Swapping residues in a nanobody against gbs1446

The target was UPF0342 protein gbs1446 from Streptococcus agalactiae serotype III.

Target sequence: MANVYDLANELERAVRALPEYQAVLTAKAAIENDADAQVLWQDFLAAQSKVQEMMQSGQMPSQEEQDEMSKLGEKIESNDLLKVYFDHQQRLSVYMSDIEKIVFAPMQDLM

Starting nanobody, numbered sequentially along the chain: EVQLVESGGGVVQPGGSLRLSCAASGFILGANRMSWVRQAPGKGPEWVSSIRGLGGSTMYADSVKGRFTISRDNSKNTLYLQMNSLRPEDTALYYCAKDKYNFPLLDRSSQGTLVTVSS

Backbone model:
Amino acid sequence: MANVYDLANELERAVRALPEYQAVLTAKAAIENDADAQVLWQDFLAAQSKVQEMMQSGQMPSQEEQDEMSKLGEKIESNDLLKVYFDHQQRLSVYMSDIEKIVFAPMQDLM
Amino acid sequence: EVQLVESGGGVVQPGGSLRLSCAASGFILGANRMSWVRQAPGKGPEWVSSIRGLGGSTMYADSVKGRFTISRDNSKNTLYLQMNSLRPEDTALYYCAKDKYNFPLLDRSSQGTLVTVSS
């Protein structure tokens, strides 16, 4: 019977081979090679980090901060490279959600 | 169209429990970061908890850690918030939100469900 860790490593390799995983990698590389997209990507990462800190303290963004995030969201939707990235990322997330359900099904029996 | 419908609120005594539900339609809940937000009367909104689409990791505001548990059932496209050890300060309108680009953008697409904790 295969070792559980060997099977997990095989799964990891299979995930990396998924066409949708490769599509996200390609989209990420395209963002990294475009000056305008890269600036916007860094703005996105900074905003995401700020939101995470606020969430831990229980704070929601102020109306002004929400307006700033909405403007950033509009820029993301108007940038073809970021839009492609997020579209593929969402499709990959669906795939990963299905895999997660299978992998963690045994844990449901222990609850 | 995207819709979120909350339920499960009510009046409960301090120390009690409630389980909120958020039924989603028009999108795949499990592929998106989802959040619970609450708003007490006369106060601004307060983020309570979130669950990531990818990986399903959870985050909680410090004020609710250890008492509240966010979860989801992707087969029912439904988000849950189990609230235990409720306190009067948990009294608020609770609503769920779909995070766009992992931002908790509040467009108020739902009415929420009222939780009142009083003796």
């Amino acid at each position: 019977m295969a070792n559980v860790y060997d099977l997990a490593n095989e799964l990891e390799r299979a995930v990396r081979a998924l066409p949708e995983y490769q599509a996200v990698l390609t989209a990420k590389a395209a963002i990294e090679n475009d000056a305008d997209a890269q600036v916007l990507w860094q703005d996105f990462l900074a905003a995401q980090s700020k939101v995470q800190e606020m969430m831990q303290s229980g704070q929601m963004p102020s109306q002004e901060e929400q307006d700033e995030m909405s403007k950033l969201g509009e820029k993301i939707e108007s940038n073809d490279l970021l839009k492609v990235y997020f579209d593929h990322q969402q499709r990959l997330s669906v795939y990963m959600s299905d895999i997660e359900k299978i992998v963690f099904a045994p844990m449901q029996d222990l609850m | 169209e995207v819709q979120l419908v909350e339920s499960g609120g009510g009046v409960v005594q301090p120390g009690g429990s409630l389980r909120l539900s958020c039924a989603a339609s028009g999108f795949i809940l499990g592929a998106n970061r989802m959040s619970w937000v609450r708003q007490a009367p006369g106060k601004g909104p307060e983020w309570v908890s979130s669950i990531r689409g990818l990986g399903g990791s959870t985050m909680y505001a410090d004020s609710v850690k250890g008492r509240f548990t966010i979860s989801r059932d992707n087969s029912k496209n439904t988000l849950y918030l189990q609230m235990n050890s409720l306190r009067p300060e948990d009294t608020a309108l609770y609503y769920c939100a779909k995070d766009k680009y992992n931002f908790p953008l509040l467009d108020r697409s739902s009415q929420g469900t009222l939780v009142t904790v009083s003796s």

None of these binders was made or assayed, so every structure and binding effect is a computed prediction.

The first mutant, p.Tyr101Phe + p.Phe103Ile, ranked about level with the starting design, which remained the parent, the best design so far. The binder's Tyr101 had lain against target Gly73, Ile76 and Phe86 and hydrogen-bonded to Glu77, while its Phe103 had met target Phe44, Ala47, Gln48, Met69 and Leu72. The swaps removed a hydroxyl and an aromatic ring, but the mutant could not be placed reliably, leaving its contacts unknown.

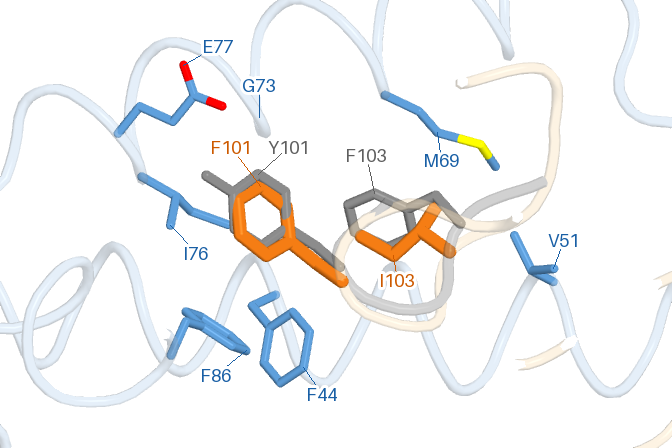
The p.Tyr101Phe + p.Phe103Ile swaps, with old side chains gray, new ones orange, and target residues including Phe44, Met69 and Glu77 blue. Only one of the repeated predictions is pictured each time, with dashes for its possible hydrogen bonds; the discussion ignores those that don't recur across predictions.

With p.Leu54Gly + p.Gly55Leu + p.Phe103Ile, predicted binding was slightly stronger. The leucine effectively moved one place along the binder: Leu55 took over the hydrophobic contact with target Met96, and Gly54 only grazed that helix. The binder's Ile103 settled against target Phe44, Leu72 and Ile76. No single swap could be credited, and all three went into the new parent.

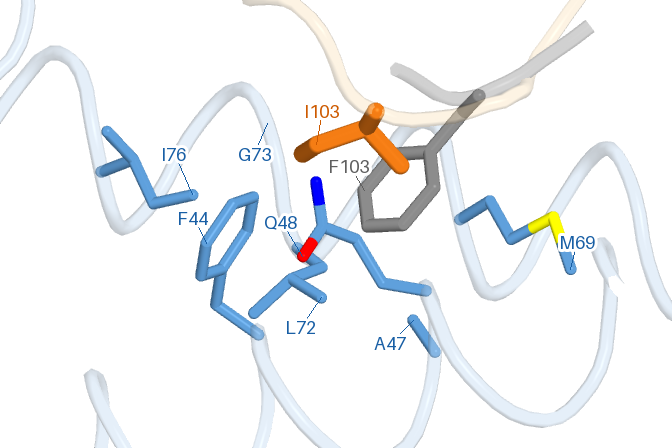
The p.Phe103Ile swap among target residues including Phe44, Met69, Leu72 and Ile76.

The p.Arg52Ser swap left predicted affinity essentially unchanged and was not kept. The binder's Arg52 had only brushed target Gln48, and the shorter serine found no lasting partner. Elsewhere the binder gained packing on target Met55, Glu77 and Glu100 but lost contacts at Gly58 and Met60, changes that may have offset each other.

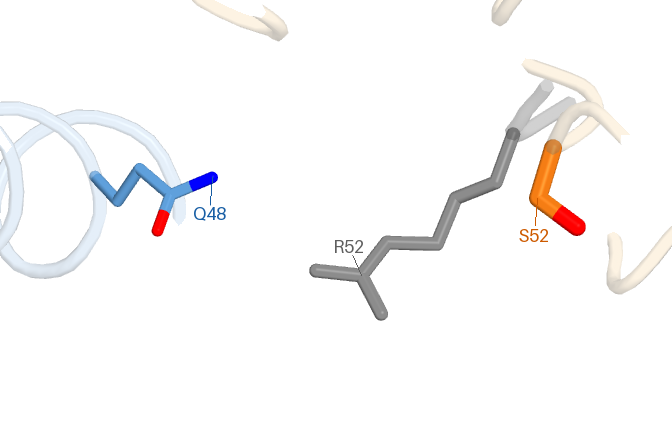
The p.Arg52Ser swap beside target Gln48.

The combination p.Arg52Ala + p.Gly53Pro + p.Leu105Gln was predicted to weaken binding, so the parent stayed. The binder's Leu105 had rested on target Met69 and Ser70, whereas none of the new residues held a steady contact. Binder Val37 also left target Met60, and binder Trp47 lost its backbone hydrogen bond to target Gly58. Those last losses had been tolerated in the previous mutant, so they are unlikely to be the whole explanation.

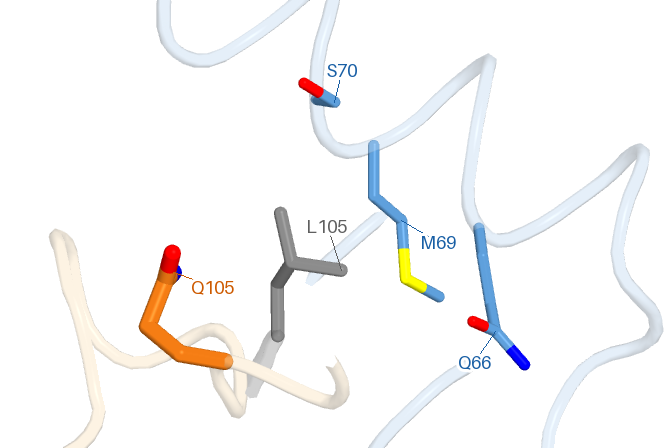
The p.Leu105Gln swap with target Gln66, Met69 and Ser70.

Predicted affinity increased with p.Leu105Gln + p.Leu106Ile, and this mutant became the parent. The leucines had touched target Met69, Ser70 and Met60, yet neither replacement kept a stable contact. The gains lay elsewhere, in new hydrogen bonds from binder Arg33 to target Gln52, and from binder Asp62 and the Tyr60 backbone to target Gln56. The pair may have acted indirectly, seating the nanobody better against these glutamines, whose amides can both donate and accept hydrogen bonds.

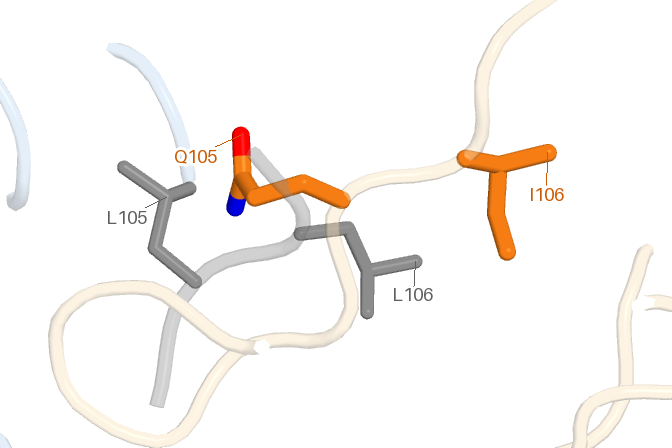
The p.Leu105Gln + p.Leu106Ile swaps, with the old binder laid onto the new pose and no target residue near enough to draw.

Next, p.Gly54Leu + p.Ser57Gly + p.Tyr101Phe ranked lower than the parent and was dropped. The binder's restored Leu54 reached target Met96 while its Leu55 lost that contact, suggesting that the leucines competed for one patch. Binder position 57 had no steady partner either way, and Phe101 covered target Phe44, Met69 and Gly73 just as the tyrosine had. The recently gained hydrogen bond from binder Asp62 to target Gln56 disappeared.

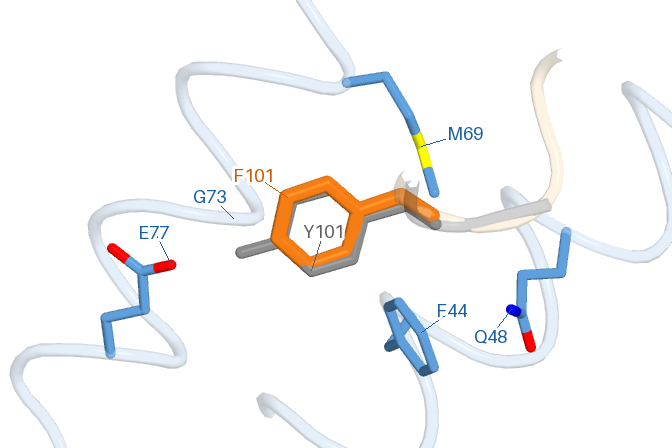
The p.Tyr101Phe swap with target Phe44, Gln48, Met69, Gly73 and Glu77.

The pair p.Arg33Gln + p.Ile103Asn was computed to be strongly unfavorable and was discarded. In the parent, Arg33 hydrogen-bonded to target Gln52, and Ile103 by now sat among target Val51, Pro61, Gln66 and Met69. Shortening the arginine could have broken that bond, and a polar asparagine would seem ill suited to a largely hydrophobic patch. The mutant had no dependable modelled pose, however, and the two effects could not be separated.

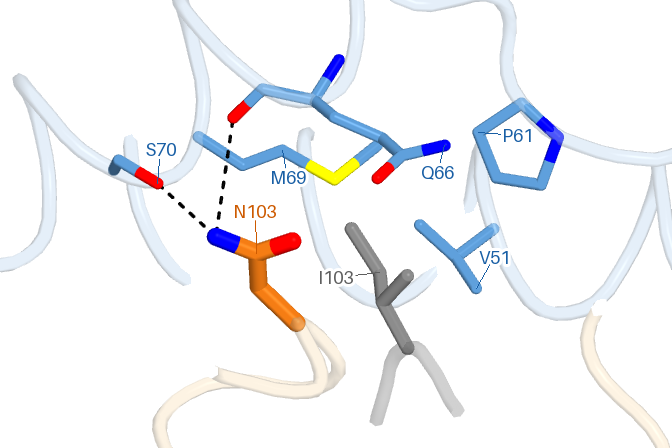
The p.Ile103Asn swap with target Val51, Pro61, Gln66, Met69 and Ser70.

On its own, p.Gly30Asn decreased predicted affinity, and the glycine was retained. The asparagine leaned on target Ser97, which the glycine had scarcely reached, and binder Asn74 gained a hydrogen bond to target Asp98. However, the salt bridge from binder Arg72 to target Glu100 was lost, as was the backbone bond from binder Trp47 to target Gly58. The new contacts were apparently worth less than the old.

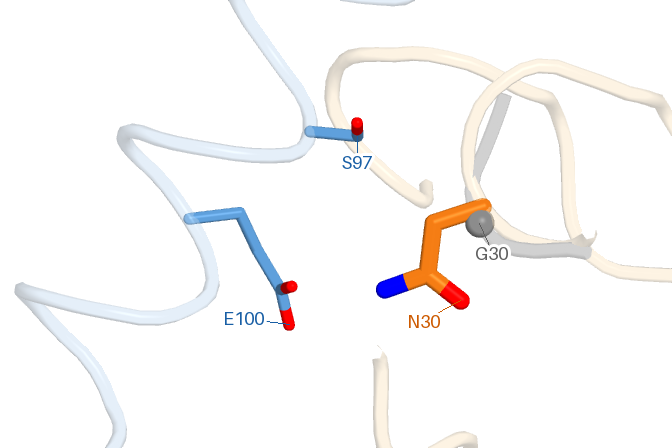
The p.Gly30Asn swap near target Ser97 and Glu100.

For p.Gly30Thr + p.Pro104Phe, predicted binding was weaker, and neither swap was kept. The binder's Thr30 only skimmed target Ser93 and Ser97, while its Phe104 added target Val51 and Pro61 to the proline's partners, Met55 and Met60. But the nanobody shifted, taking its Ala31 off target Ser93 and Val94 and breaking the bond from its Arg33 to target Gln52. The larger ring may have fitted only at the expense of other parts of the interface.

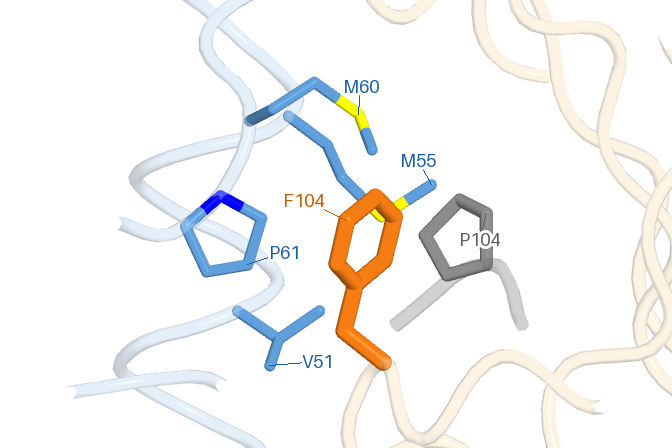
The p.Pro104Phe swap with target Val51, Met55, Met60 and Pro61, the old binder laid onto the new pose.

The single swap p.Gly53Pro was predicted to strengthen binding and entered the parent. Like the glycine, the proline made only glancing contact with target Ser93. Nearby, though, binder Leu55 moved from target Met96 to Glu100 and Phe104, and binder Asp73 reached target Gln108. Proline restricts the backbone, so it plausibly held the loop in a useful shape. The same swap had appeared in a lower-ranked triple mutant of an earlier parent, a reminder that a combination does not settle the value of each member.

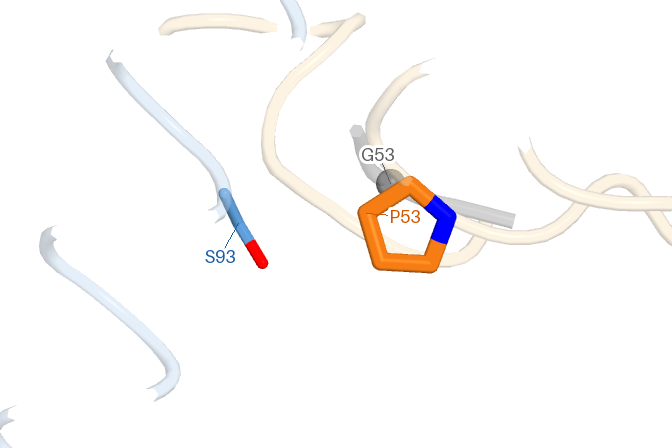
The p.Gly53Pro swap beside target Ser93.

With p.Gly54Leu alone, predicted affinity decreased sharply, so the glycine stayed. Leucine turned faint contacts with target Ser93 and Met96 into real packing, but binder Leu55 came away from target Glu100 and Phe104, and binder Asp62 lost a hydrogen bond to target Gln56. Both mutants with adjacent leucines here had now dislodged Leu55. Glycine probably gave the loop the room or backbone freedom to position that neighbor.

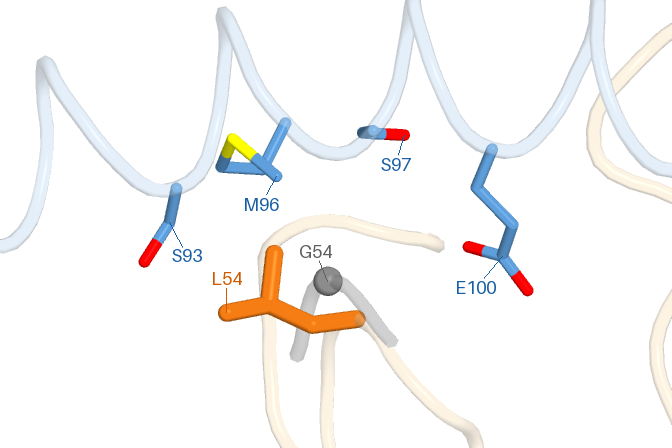
The p.Gly54Leu swap with target Ser93, Met96, Ser97 and Glu100.

The mutant p.Ala31Leu + p.Asn32Tyr + p.Pro53Leu ranked far lower and was set aside. In the parent, Ala31 fitted against target Ser93 and Val94, while Asn32 and Pro53 lightly touched target Gln90 and Ser93, respectively. Three larger side chains may have crowded this helix, and the proline's constraint was gone too. With no trustworthy placement for the mutant, that remains a guess.

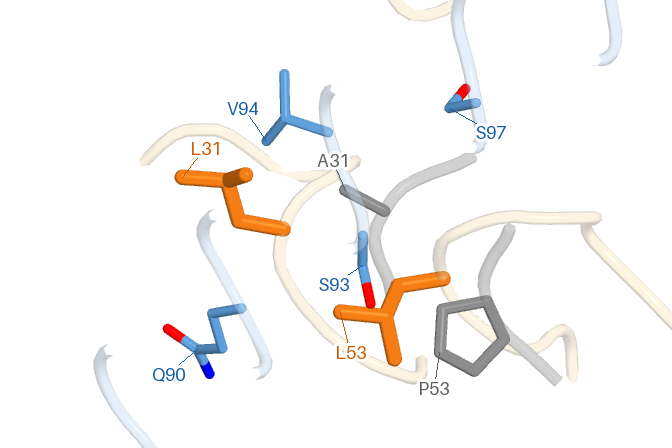
The p.Ala31Leu + p.Pro53Leu swaps with target Gln90, Ser93, Val94 and Ser97.

Combining p.Pro53Gly + p.Tyr101Phe + p.Ile103Trp was predicted to weaken binding greatly, leaving the parent in place. The binder's Gly53 had no steady contact. Its Phe101 still lay on target Phe44 and Gly73, but lacked the hydrogen bonds that this parent's Tyr101 made to target Glu77 and, through its backbone, Gln48. Binder Trp103 kept the isoleucine's partners and added target Glu65, while binder Arg33 lost its bond to target Gln52. Undoing the proline probably contributed, though lost polar contacts and added bulk may also have mattered.

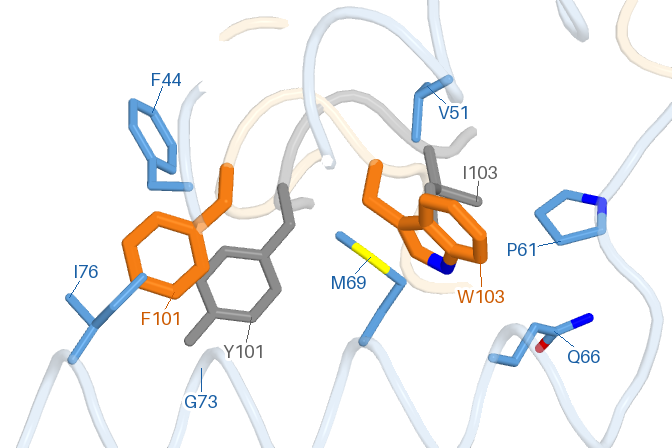
The p.Tyr101Phe + p.Ile103Trp swaps among target residues including Phe44, Val51, Pro61, Met69 and Ile76.

The p.Tyr101Val swap was computed to be unfavorable and was not adopted. Valine still touched target Phe44 and Met69, but gave up Gly73 and the hydrogen bonds to Gln48 and Glu77. A short, nonpolar side chain presumably could not both cover the hydrophobic surface and reach the acidic group at its edge, as tyrosine did.

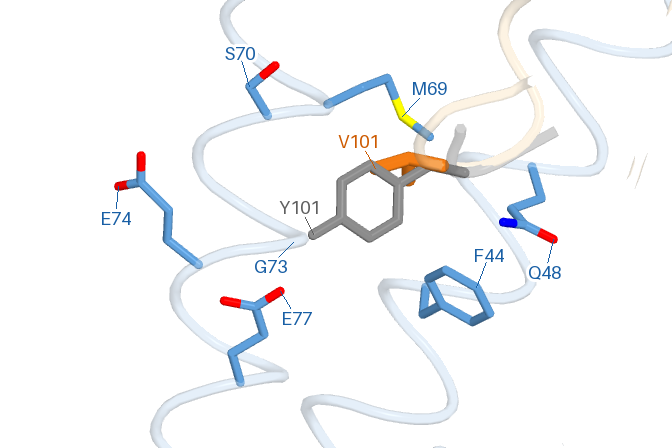
The p.Tyr101Val swap among target residues including Phe44, Gln48, Met69, Gly73 and Glu77.

The best design overall carried p.Gly53Pro + p.Leu54Gly + p.Gly55Leu + p.Phe103Ile + p.Leu105Gln + p.Leu106Ile. It ranked far higher than the starting nanobody, and its interface was predicted with moderate confidence.

Final sequence: EVQLVESGGGVVQPGGSLRLSCAASGFILGANRMSWVRQAPGKGPEWVSSIRPGLGSTMYADSVKGRFTISRDNSKNTLYLQMNSLRPEDTALYYCAKDKYNIPQIDRSSQGTLVTVSS

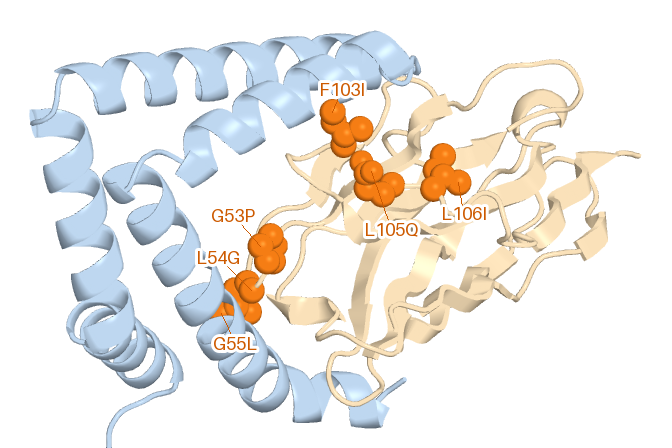
The whole final complex, with the target pale blue, the binder pale orange and side chains that differ from the start as orange spheres.

Against this target, the predictions favor hydrophobic packing bordered by hydrogen bonds. At binder position 101 they favor tyrosine, lying on target Phe44, Met69 and Gly73 and bonding to Glu77. They also lean toward compact nonpolar residues at 103 and 104, isoleucine and proline, facing target Val51, Met55, Met60, Pro61 and Met69, although these positions changed only in combinations. In the binder's 53 to 55 loop, they favor a rigid proline, a glycine and then a leucine that reaches target Glu100 and Phe104. Binder Gln105 and Ile106 were favored as a pair, despite having no steady contact.

The rest of the modelled interface rests on binder Ile28 and Ala31 against target Val94, and on binder Val37, Pro45 and Trp47 along the target's Met55 to Met60 stretch. Polar links join binder Arg33 to target Gln52, binder Tyr60 and Asp62 to target Gln56, binder Arg72 and Asn74 to target Glu100, and binder Asn102 to target Gln48. Single swaps in the binder argue against asparagine at 30, leucine at 54 and valine at 101. Combined swaps caution, less directly, against bulk at 31, 32, 53 or 104, a shorter residue at 33, and asparagine or tryptophan at 103. More broadly, the predictions disfavor enlarging a side chain for a local contact when that disturbs bonds elsewhere.